Client: The target is the molybdopterin synthase sulfur carrier subunit from Paenibacillus. Where does my 91-residue minibinder sit on it?

Target sequence: MIRVLYFAGLRDLTGKAEELIDRPEWTVRELIDWAKAVYPEFHRTVFVAVNEEYAQQEHVILAGDTIAMIPPVSGG

Starting binder: PPEDEEESPEQRAARAAARRLRDRYMTRAIRLLLRDRAQEAYAFFLPESKEVQKDDSLSPSLKEQVRLLGELLAEYAEEQRKREAAERAAQ

Folding the sequences together gives this model.
Amino acid sequence: MIRVLYFAGLRDLTGKAEELIDRPEWTVRELIDWAKAVYPEFHRTVFVAVNEEYAQQEHVILAGDTIAMIPPVSGG
Amino acid sequence: PPEDEEESPEQRAARAAARRLRDRYMTRAIRLLLRDRAQEAYAFFLPESKEVQKDDSLSPSLKEQVRLLGELLAEYAEEQRKREAAERAAQ
Repeated sequence: MIRVLYFAGLRDLTGKAEELIDRPEWTVRELIDWAKAVYPEFHRTVFVAVNEEYAQQEHVILAGDTIAMIPPVSGG
Repeated sequence: PPEDEEESPEQRAARAAARRLRDRYMTRAIRLLLRDRAQEAYAFFLPESKEVQKDDSLSPSLKEQVRLLGELLAEYAEEQRKREAAERAAQ
């Protein structure tokens, strides 16, 4: 299980502050693509932190990780 | 990850600098932002962002990542400033 934290307007967009997903071994890019597929108004660009560290899109997410999704404030 | 076999000393230095930025400056800025300290995060990150943009030895990909984080921090810092001003006016 991985824990996804939604910041700012993503809380309203998804209807939740966090979500548990049974998708270990996804890359950050795959997680973002999944979110865009599930939430149609998901932001085009989102910044991602894994366990409070910057993570590039090729980073592989492991079971137990916490992922913060941080959208642009103005680009809604 | 694969590496090019003919990496010059300058290319190696650029790769190391990119990794250092990701591991130290970007992480610290993100940690401040996540703790609702966006103004501090922006002030910390802005000088490093400017130096990265001026350094022609750094990759366009790194410069874009640094630029995007800098813009994000600036937006959150402004929203923090507005929120704090509104809270003061409401008291």

Consultant: The target's site combines nonpolar strand residues, including Phe7, Phe47 and Ile70, with loops around Glu52 to Gln56 and Pro71 to Ser74. The binder meets it with helices 1 and 3. Every structure and outcome here is computed rather than measured, with effects judged by comparing predicted interfaces. Each candidate carries mutations to the template, meaning the best binder so far, and is compared with it.

Client: What does asparagine in place of Gln65 do?

Consultant: Predicted binding is about the same. This helix 3 residue hydrogen-bonds to the target's Tyr54, and the shorter amide still reaches it. The template stays.

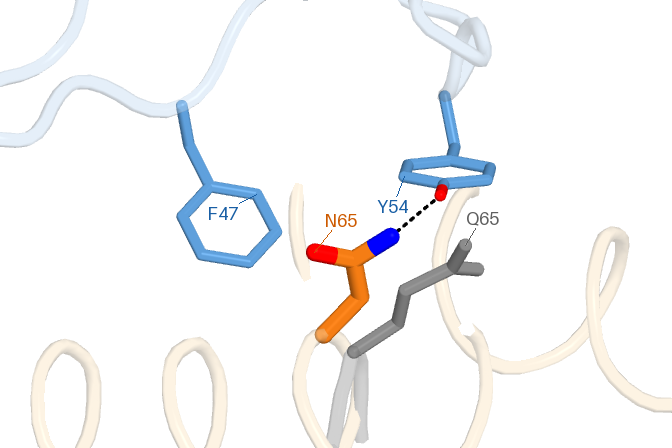
Asparagine (orange) in place of the binder's Gln65 (gray), with target Phe47 and Tyr54 in blue. In every panel, a dashed line is a polar contact in that particular model; the text goes by what most predictions agree on, which may be fewer bonds.

Client: And asparagine in place of Leu34?

Consultant: The modelled interaction gets weaker. From helix 1, leucine rests against the target's Phe7, Glu52 and Ile70, whereas asparagine keeps only Phe7. A small polar group probably covers this largely nonpolar patch poorly, so leucine stays.

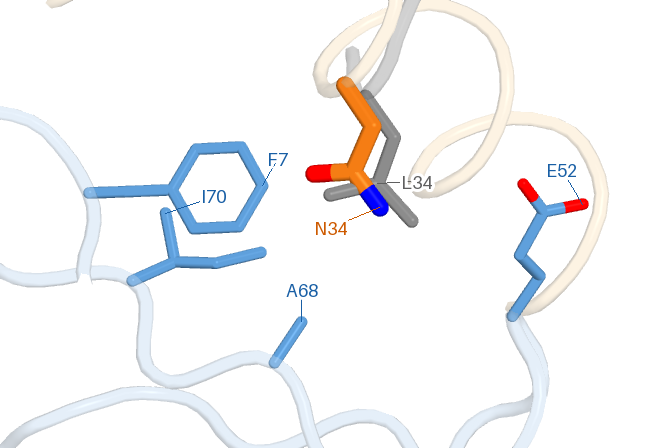
Asparagine in place of Leu34, near target Phe7, Glu52 and Ile70.

Client: What about tyrosine in place of Leu34?

Consultant: Predicted binding is weaker here too. Tyrosine keeps the target's Phe7 and Glu52 and adds Leu5 and Ala68, but loses Ile70. The binder's Arg31 gains a salt bridge to target Glu52, yet both it and neighbouring Thr27 lose hydrogen bonds to the target's backbone. The bulky ring may displace helix 1, and it is not kept.

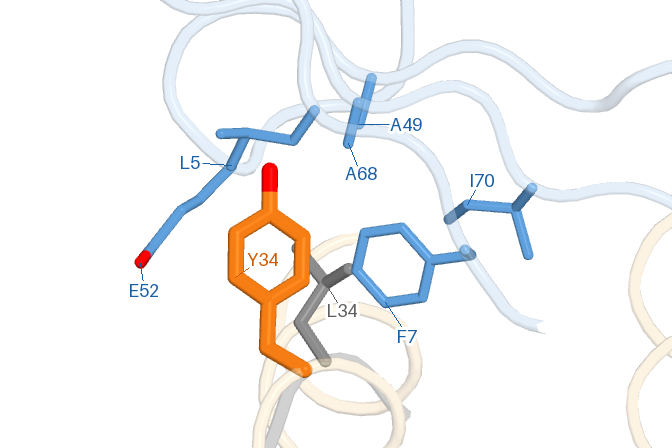
Tyrosine in place of Leu34, near target Leu5, Phe7, Glu52, Ala68 and Ile70.

Client: How does lysine in place of Leu72 fare?

Consultant: The modelled interaction gets far weaker. Leucine on helix 3 lies against the target's Phe47 and Ile70, and with lysine the binder cannot be placed reliably. There are no new contacts to interpret, but burying a charge between nonpolar side chains is a likely cost. Leucine remains.

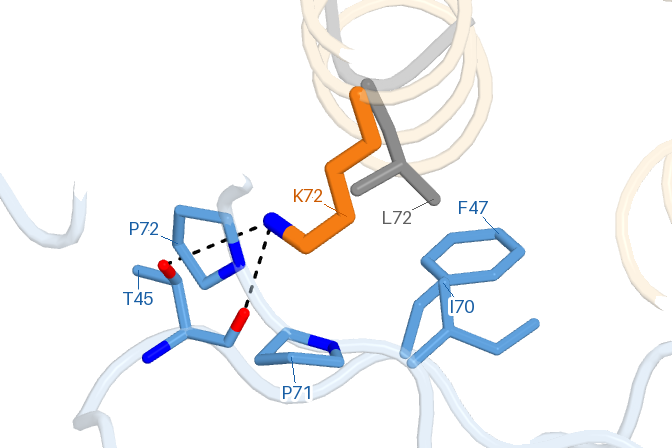
Lysine in place of Leu72, near target Phe47, Ile70, Pro71 and Pro72.

Client: What happens with aspartate in place of Glu75?

Consultant: Predicted binding hardly changes, so the template stands. Glutamate on helix 3 hydrogen-bonds to the target's backbone at Val73 and Ser74 and to the Ser74 side chain. The shorter aspartate only leans on Val73, suggesting that those bonds add little, perhaps because water competes for them.

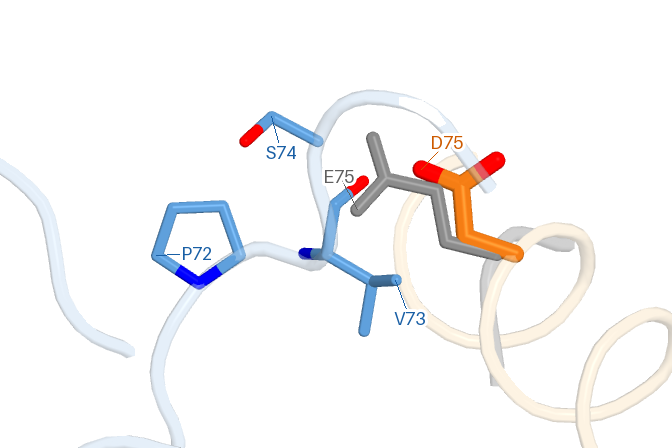
Aspartate in place of Glu75, near target Pro72, Val73 and Ser74.

Client: Suppose a candidate has phenylalanine in place of Leu34, glutamate in place of Lys50 and lysine in place of Glu51?

Consultant: Its predicted binding is weaker, and none is kept. Phenylalanine retains leucine's partners and adds the target's Ala68, while the helix 2 positions, 50 and 51, have no lasting target contact before or after. The binder's Asp23 and Ile30 gain packing, but its Gln65 loses the bond to target Tyr54. Excess bulk at 34 would fit the tyrosine result, though the mutations cannot be separated.

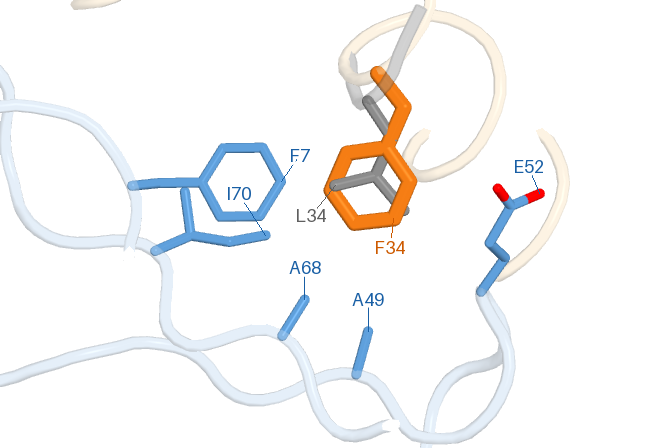
Phenylalanine in place of Leu34, near target Phe7, Glu52, Ala68 and Ile70.

Client: And phenylalanine in place of Leu69?

Consultant: The modelled interaction gets stronger. Either side chain reaches from helix 3 to the target's Phe47, but a ring may fit that aromatic neighbour more closely. The binder's Ile30 also gains contact with target Ala49, and its Leu72 with target Pro71. This candidate becomes the template.

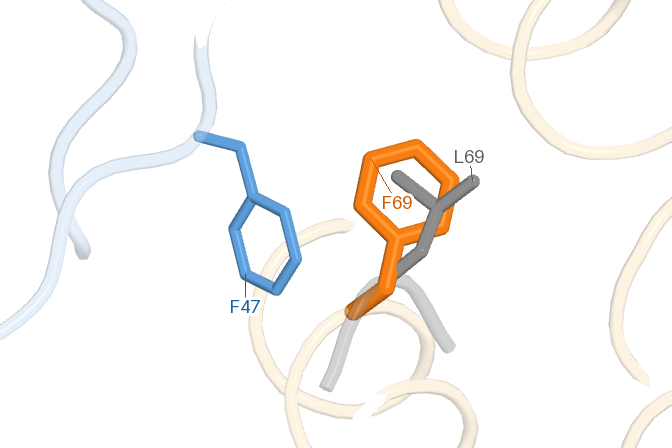
Phenylalanine in place of Leu69, beside target Phe47.

Client: What does tryptophan in place of Thr27 do?

Consultant: Predicted binding is much weaker. Threonine on helix 1 touches the target's Glu53 and hydrogen-bonds to its backbone at Tyr54. Tryptophan keeps only the Glu53 contact, and the binder's Arg31 loses its bond to the target's Glu52 backbone and its salt bridge to Glu53. A small hydroxyl side chain seems to suit this close approach, so threonine stays.

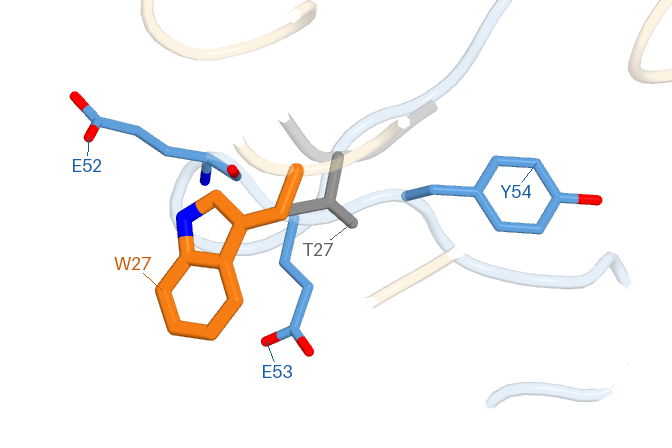
Tryptophan in place of Thr27, near target Glu52, Glu53 and Tyr54.

Client: How about tyrosine in place of Glu48?

Consultant: Predicted binding is stronger, making this the new template. Neither residue at this helix 2 position holds a contact with the target. The binder's Leu72 trades target Pro71 for Pro72, and its Met26 loses contact with target Phe47, but these shifts do not explain the gain.

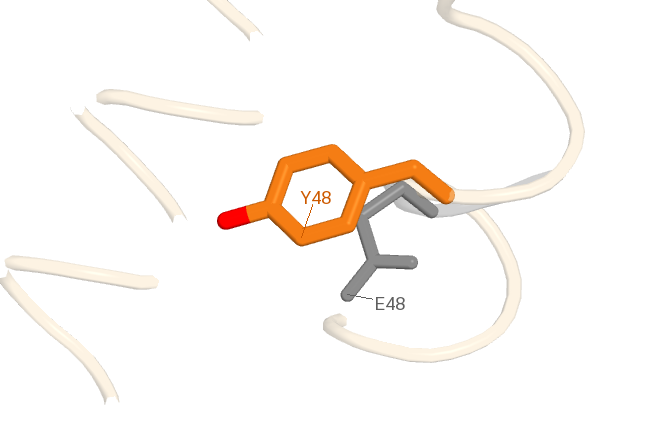
Tyrosine in place of Glu48, with no target residue close enough to show.

Client: And glycine in place of Glu6?

Consultant: The modelled interaction is essentially unchanged. This binder loop position does not engage the target with either residue, and the template keeps glutamate.

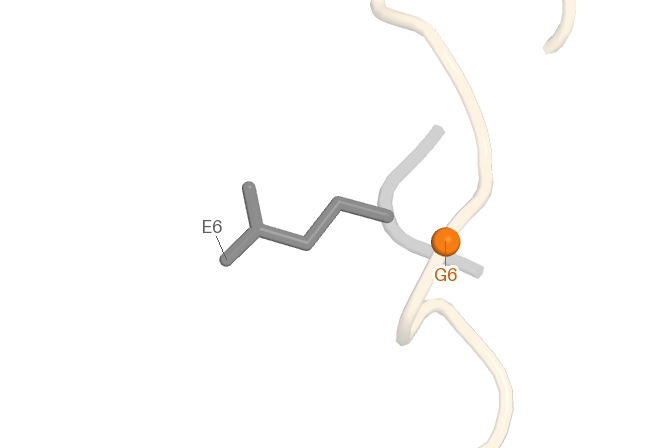
Glycine in place of Glu6, with no target residue near enough to draw.

Client: What about leucine in place of Glu7, asparagine in place of Glu51 and glutamate in place of Gln65?

Consultant: Together they make the modelled interaction stronger, and all three enter the template. Gln65 by now only grazes the target's Phe47, Tyr54 and Gln56, whereas glutamate hydrogen-bonds to Tyr54 and Gln56 and lies against Tyr54. A carboxylate is a good acceptor for both donors. Binder positions 7, in a loop, and 51 form no stable target contact, so glutamate is a plausible cause, but nothing isolates it.

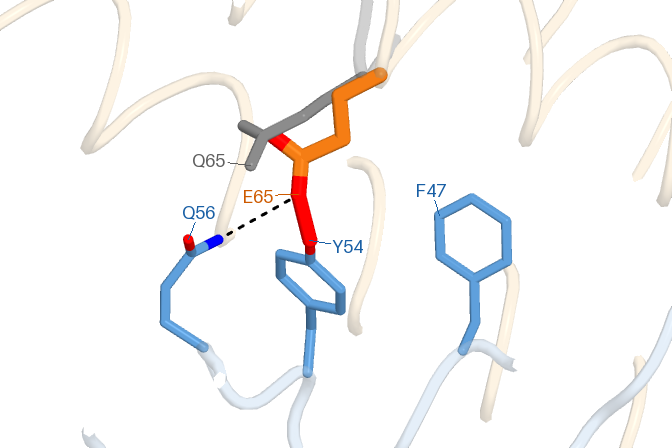
Glutamate in place of Gln65, near target Phe47, Tyr54 and Gln56.

Client: What comes of glycine in place of Arg22, aspartate in place of Glu65 and histidine in place of Glu75?

Consultant: Predicted binding is far weaker, so the template holds. Glycine removes arginine's packing against the target's Tyr54 and may loosen helix 1. Aspartate loses the bonds to target Tyr54 and Gln56, and histidine touches target Val73 without glutamate's hydrogen bonds. The binder's Arg31 also moves its salt bridge from target Glu53 to Glu52. The losses around Tyr54 may matter most, though each mutation's share is unknown.

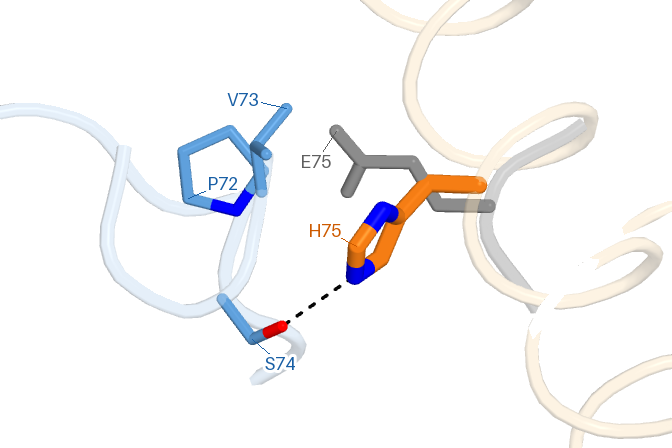
Histidine in place of Glu75, near target Pro72, Val73 and Ser74.

Client: And methionine in place of Arg22, serine in place of Thr27 and serine in place of Arg37?

Consultant: The modelled interaction gets weaker. Methionine only skims the target's Tyr54 and Gln56, serine preserves threonine's contacts, and loop position 37 has no regular partner either way. The binder's Arg19 and Asp23 now bond to target Gln56 while its Glu65 lets go, and its Arg31 loses the bond to the target's Glu52 backbone. Poorer cover of Tyr54 could contribute, but no single mutation can be blamed, and none is carried forward.

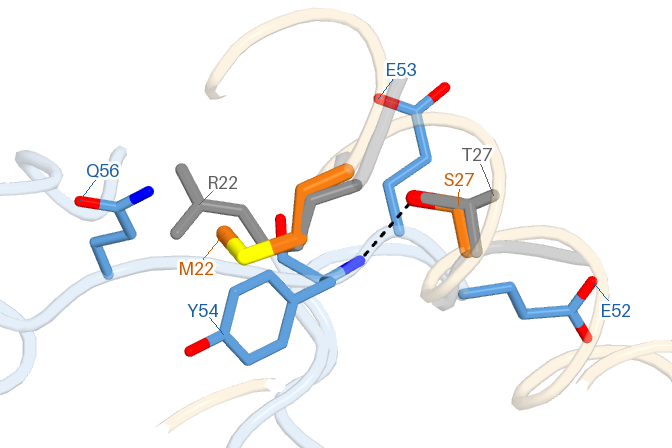
Serine in place of Thr27 and methionine in place of Arg22, near target Glu53, Tyr54 and Gln56.

Client: How does phenylalanine in place of Leu72 fare?

Consultant: Predicted binding stays about level. On the target, the ring keeps Ile70 and Pro72, adds Ala8, Pro71 and Val73, and leaves Phe47. Meanwhile the binder's Leu33 loses packing, and its Glu65 and Glu75 lose some hydrogen bonding. Gains and losses appear to cancel, and leucine stays.

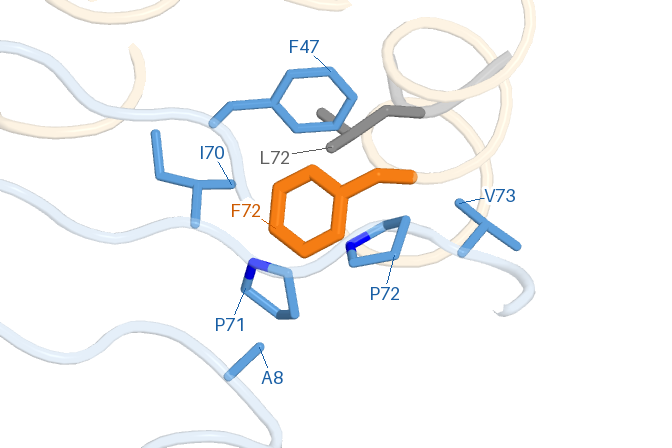
Phenylalanine in place of Leu72, near target Ala8, Phe47 and Ile70 to Val73.

Client: What about valine in place of Leu68?

Consultant: There is little change in the modelled interaction. Valine on helix 3 settles against the target's Phe47, which leucine only brushes, but that contact brings no evident benefit. The template is unchanged.

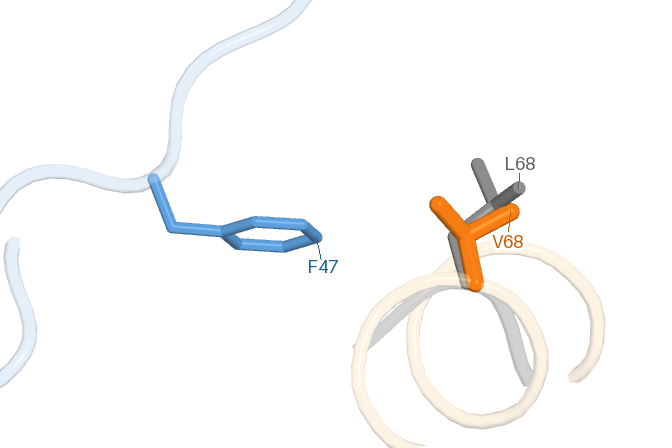
Valine in place of Leu68, beside target Phe47.

Client: And isoleucine in place of Asp23, glutamine in place of Leu34 and aspartate in place of Glu75?

Consultant: Predicted binding is weaker, and the candidate is set aside. Position 23 on helix 1 scarcely meets the target either way. Glutamine keeps target Phe7 but loses Glu52, aspartate again drops the bonds to target Val73 and Ser74, and the binder's Arg22 replaces Glu65 in bonding to target Gln56. The earlier single mutations make polarity at 34 the likeliest cause, without proving it.

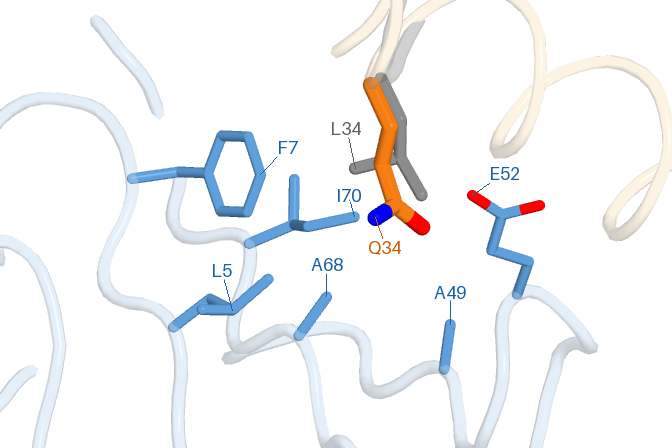
Glutamine in place of Leu34, near target Phe7, Glu52 and Ile70.

Client: What does glutamate in place of Ile30 do?

Consultant: The modelled interaction gets much weaker. Isoleucine on helix 1 nestles among the target's Ala49, Tyr54 and Ile70, while the glutamate candidate yields no trustworthy arrangement of the complex. A charge probably cannot shed its water cheaply on so nonpolar a surface. Isoleucine stays.

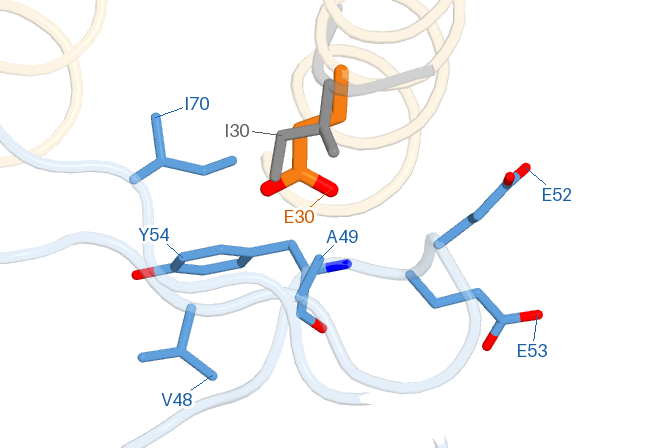
Glutamate in place of Ile30, overlaid on the template's pose, near target Ala49, Tyr54 and Ile70.

Client: And alanine in place of Glu75?

Consultant: Predicted binding is much the same, so the template remains. Alanine gives up the hydrogen bonds to the target's Val73 and Ser74 and hardly reaches Val73, while the binder's Leu34 picks up target Ala68. As with aspartate, those bonds look dispensable.

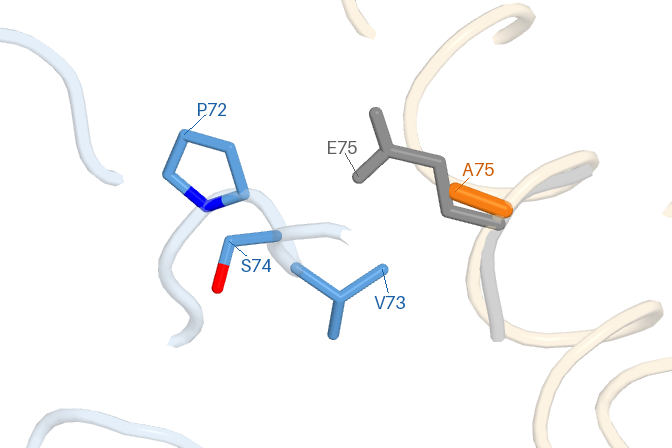
Alanine in place of Glu75, near target Pro72, Val73 and Ser74.

Client: Which candidate is best overall?

Consultant: It has leucine in place of Glu7, tyrosine in place of Glu48, asparagine in place of Glu51, glutamate in place of Gln65 and phenylalanine in place of Leu69. Its predicted binding is far stronger than the starting binder's, and its interface is modelled with confidence.

Final binder: PPEDEELSPEQRAARAAARRLRDRYMTRAIRLLLRDRAQEAYAFFLPYSKNVQKDDSLSPSLKEEVRLFGELLAEYAEEQRKREAAERAAQ

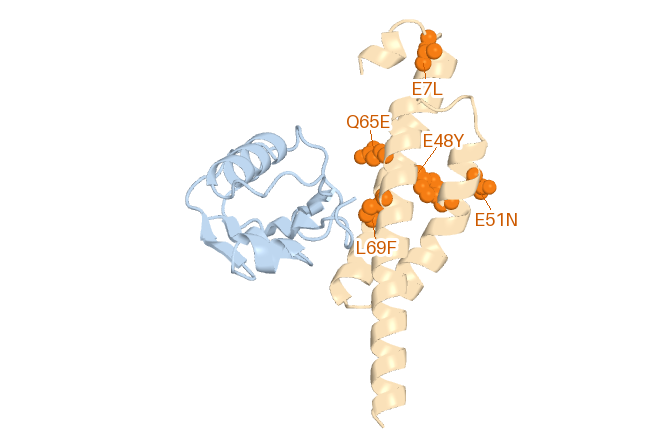
The whole final complex, with the target pale blue, the binder pale orange and side chains that differ from the start as orange spheres.

Client: So what does this target want from a binder?

Consultant: The predictions favor a nonpolar core over the target's Phe7, Phe47, Ala49 and Ile70. On the binder, that means isoleucine at 30, leucine at 34, phenylalanine at 69, and leucine or phenylalanine at 72, flanked by Leu33 and Tyr76, whose roles rest on contacts alone. Along the target's Glu52 to Gln56 loop, they favor a small hydroxyl side chain at binder position 27, with Arg31 and Arg35 pairing with the target's acids. The binder's Arg22 and Glu65 appear to suit target Tyr54, though that evidence comes from combined mutations.

Binder positions 68 and 75 allow some latitude, and tyrosine at 48 is favored for reasons the contacts leave open. For strong predicted binding, avoid charge at 30 or 72, a bulky ring at 27, and polar or aromatic replacements at 34.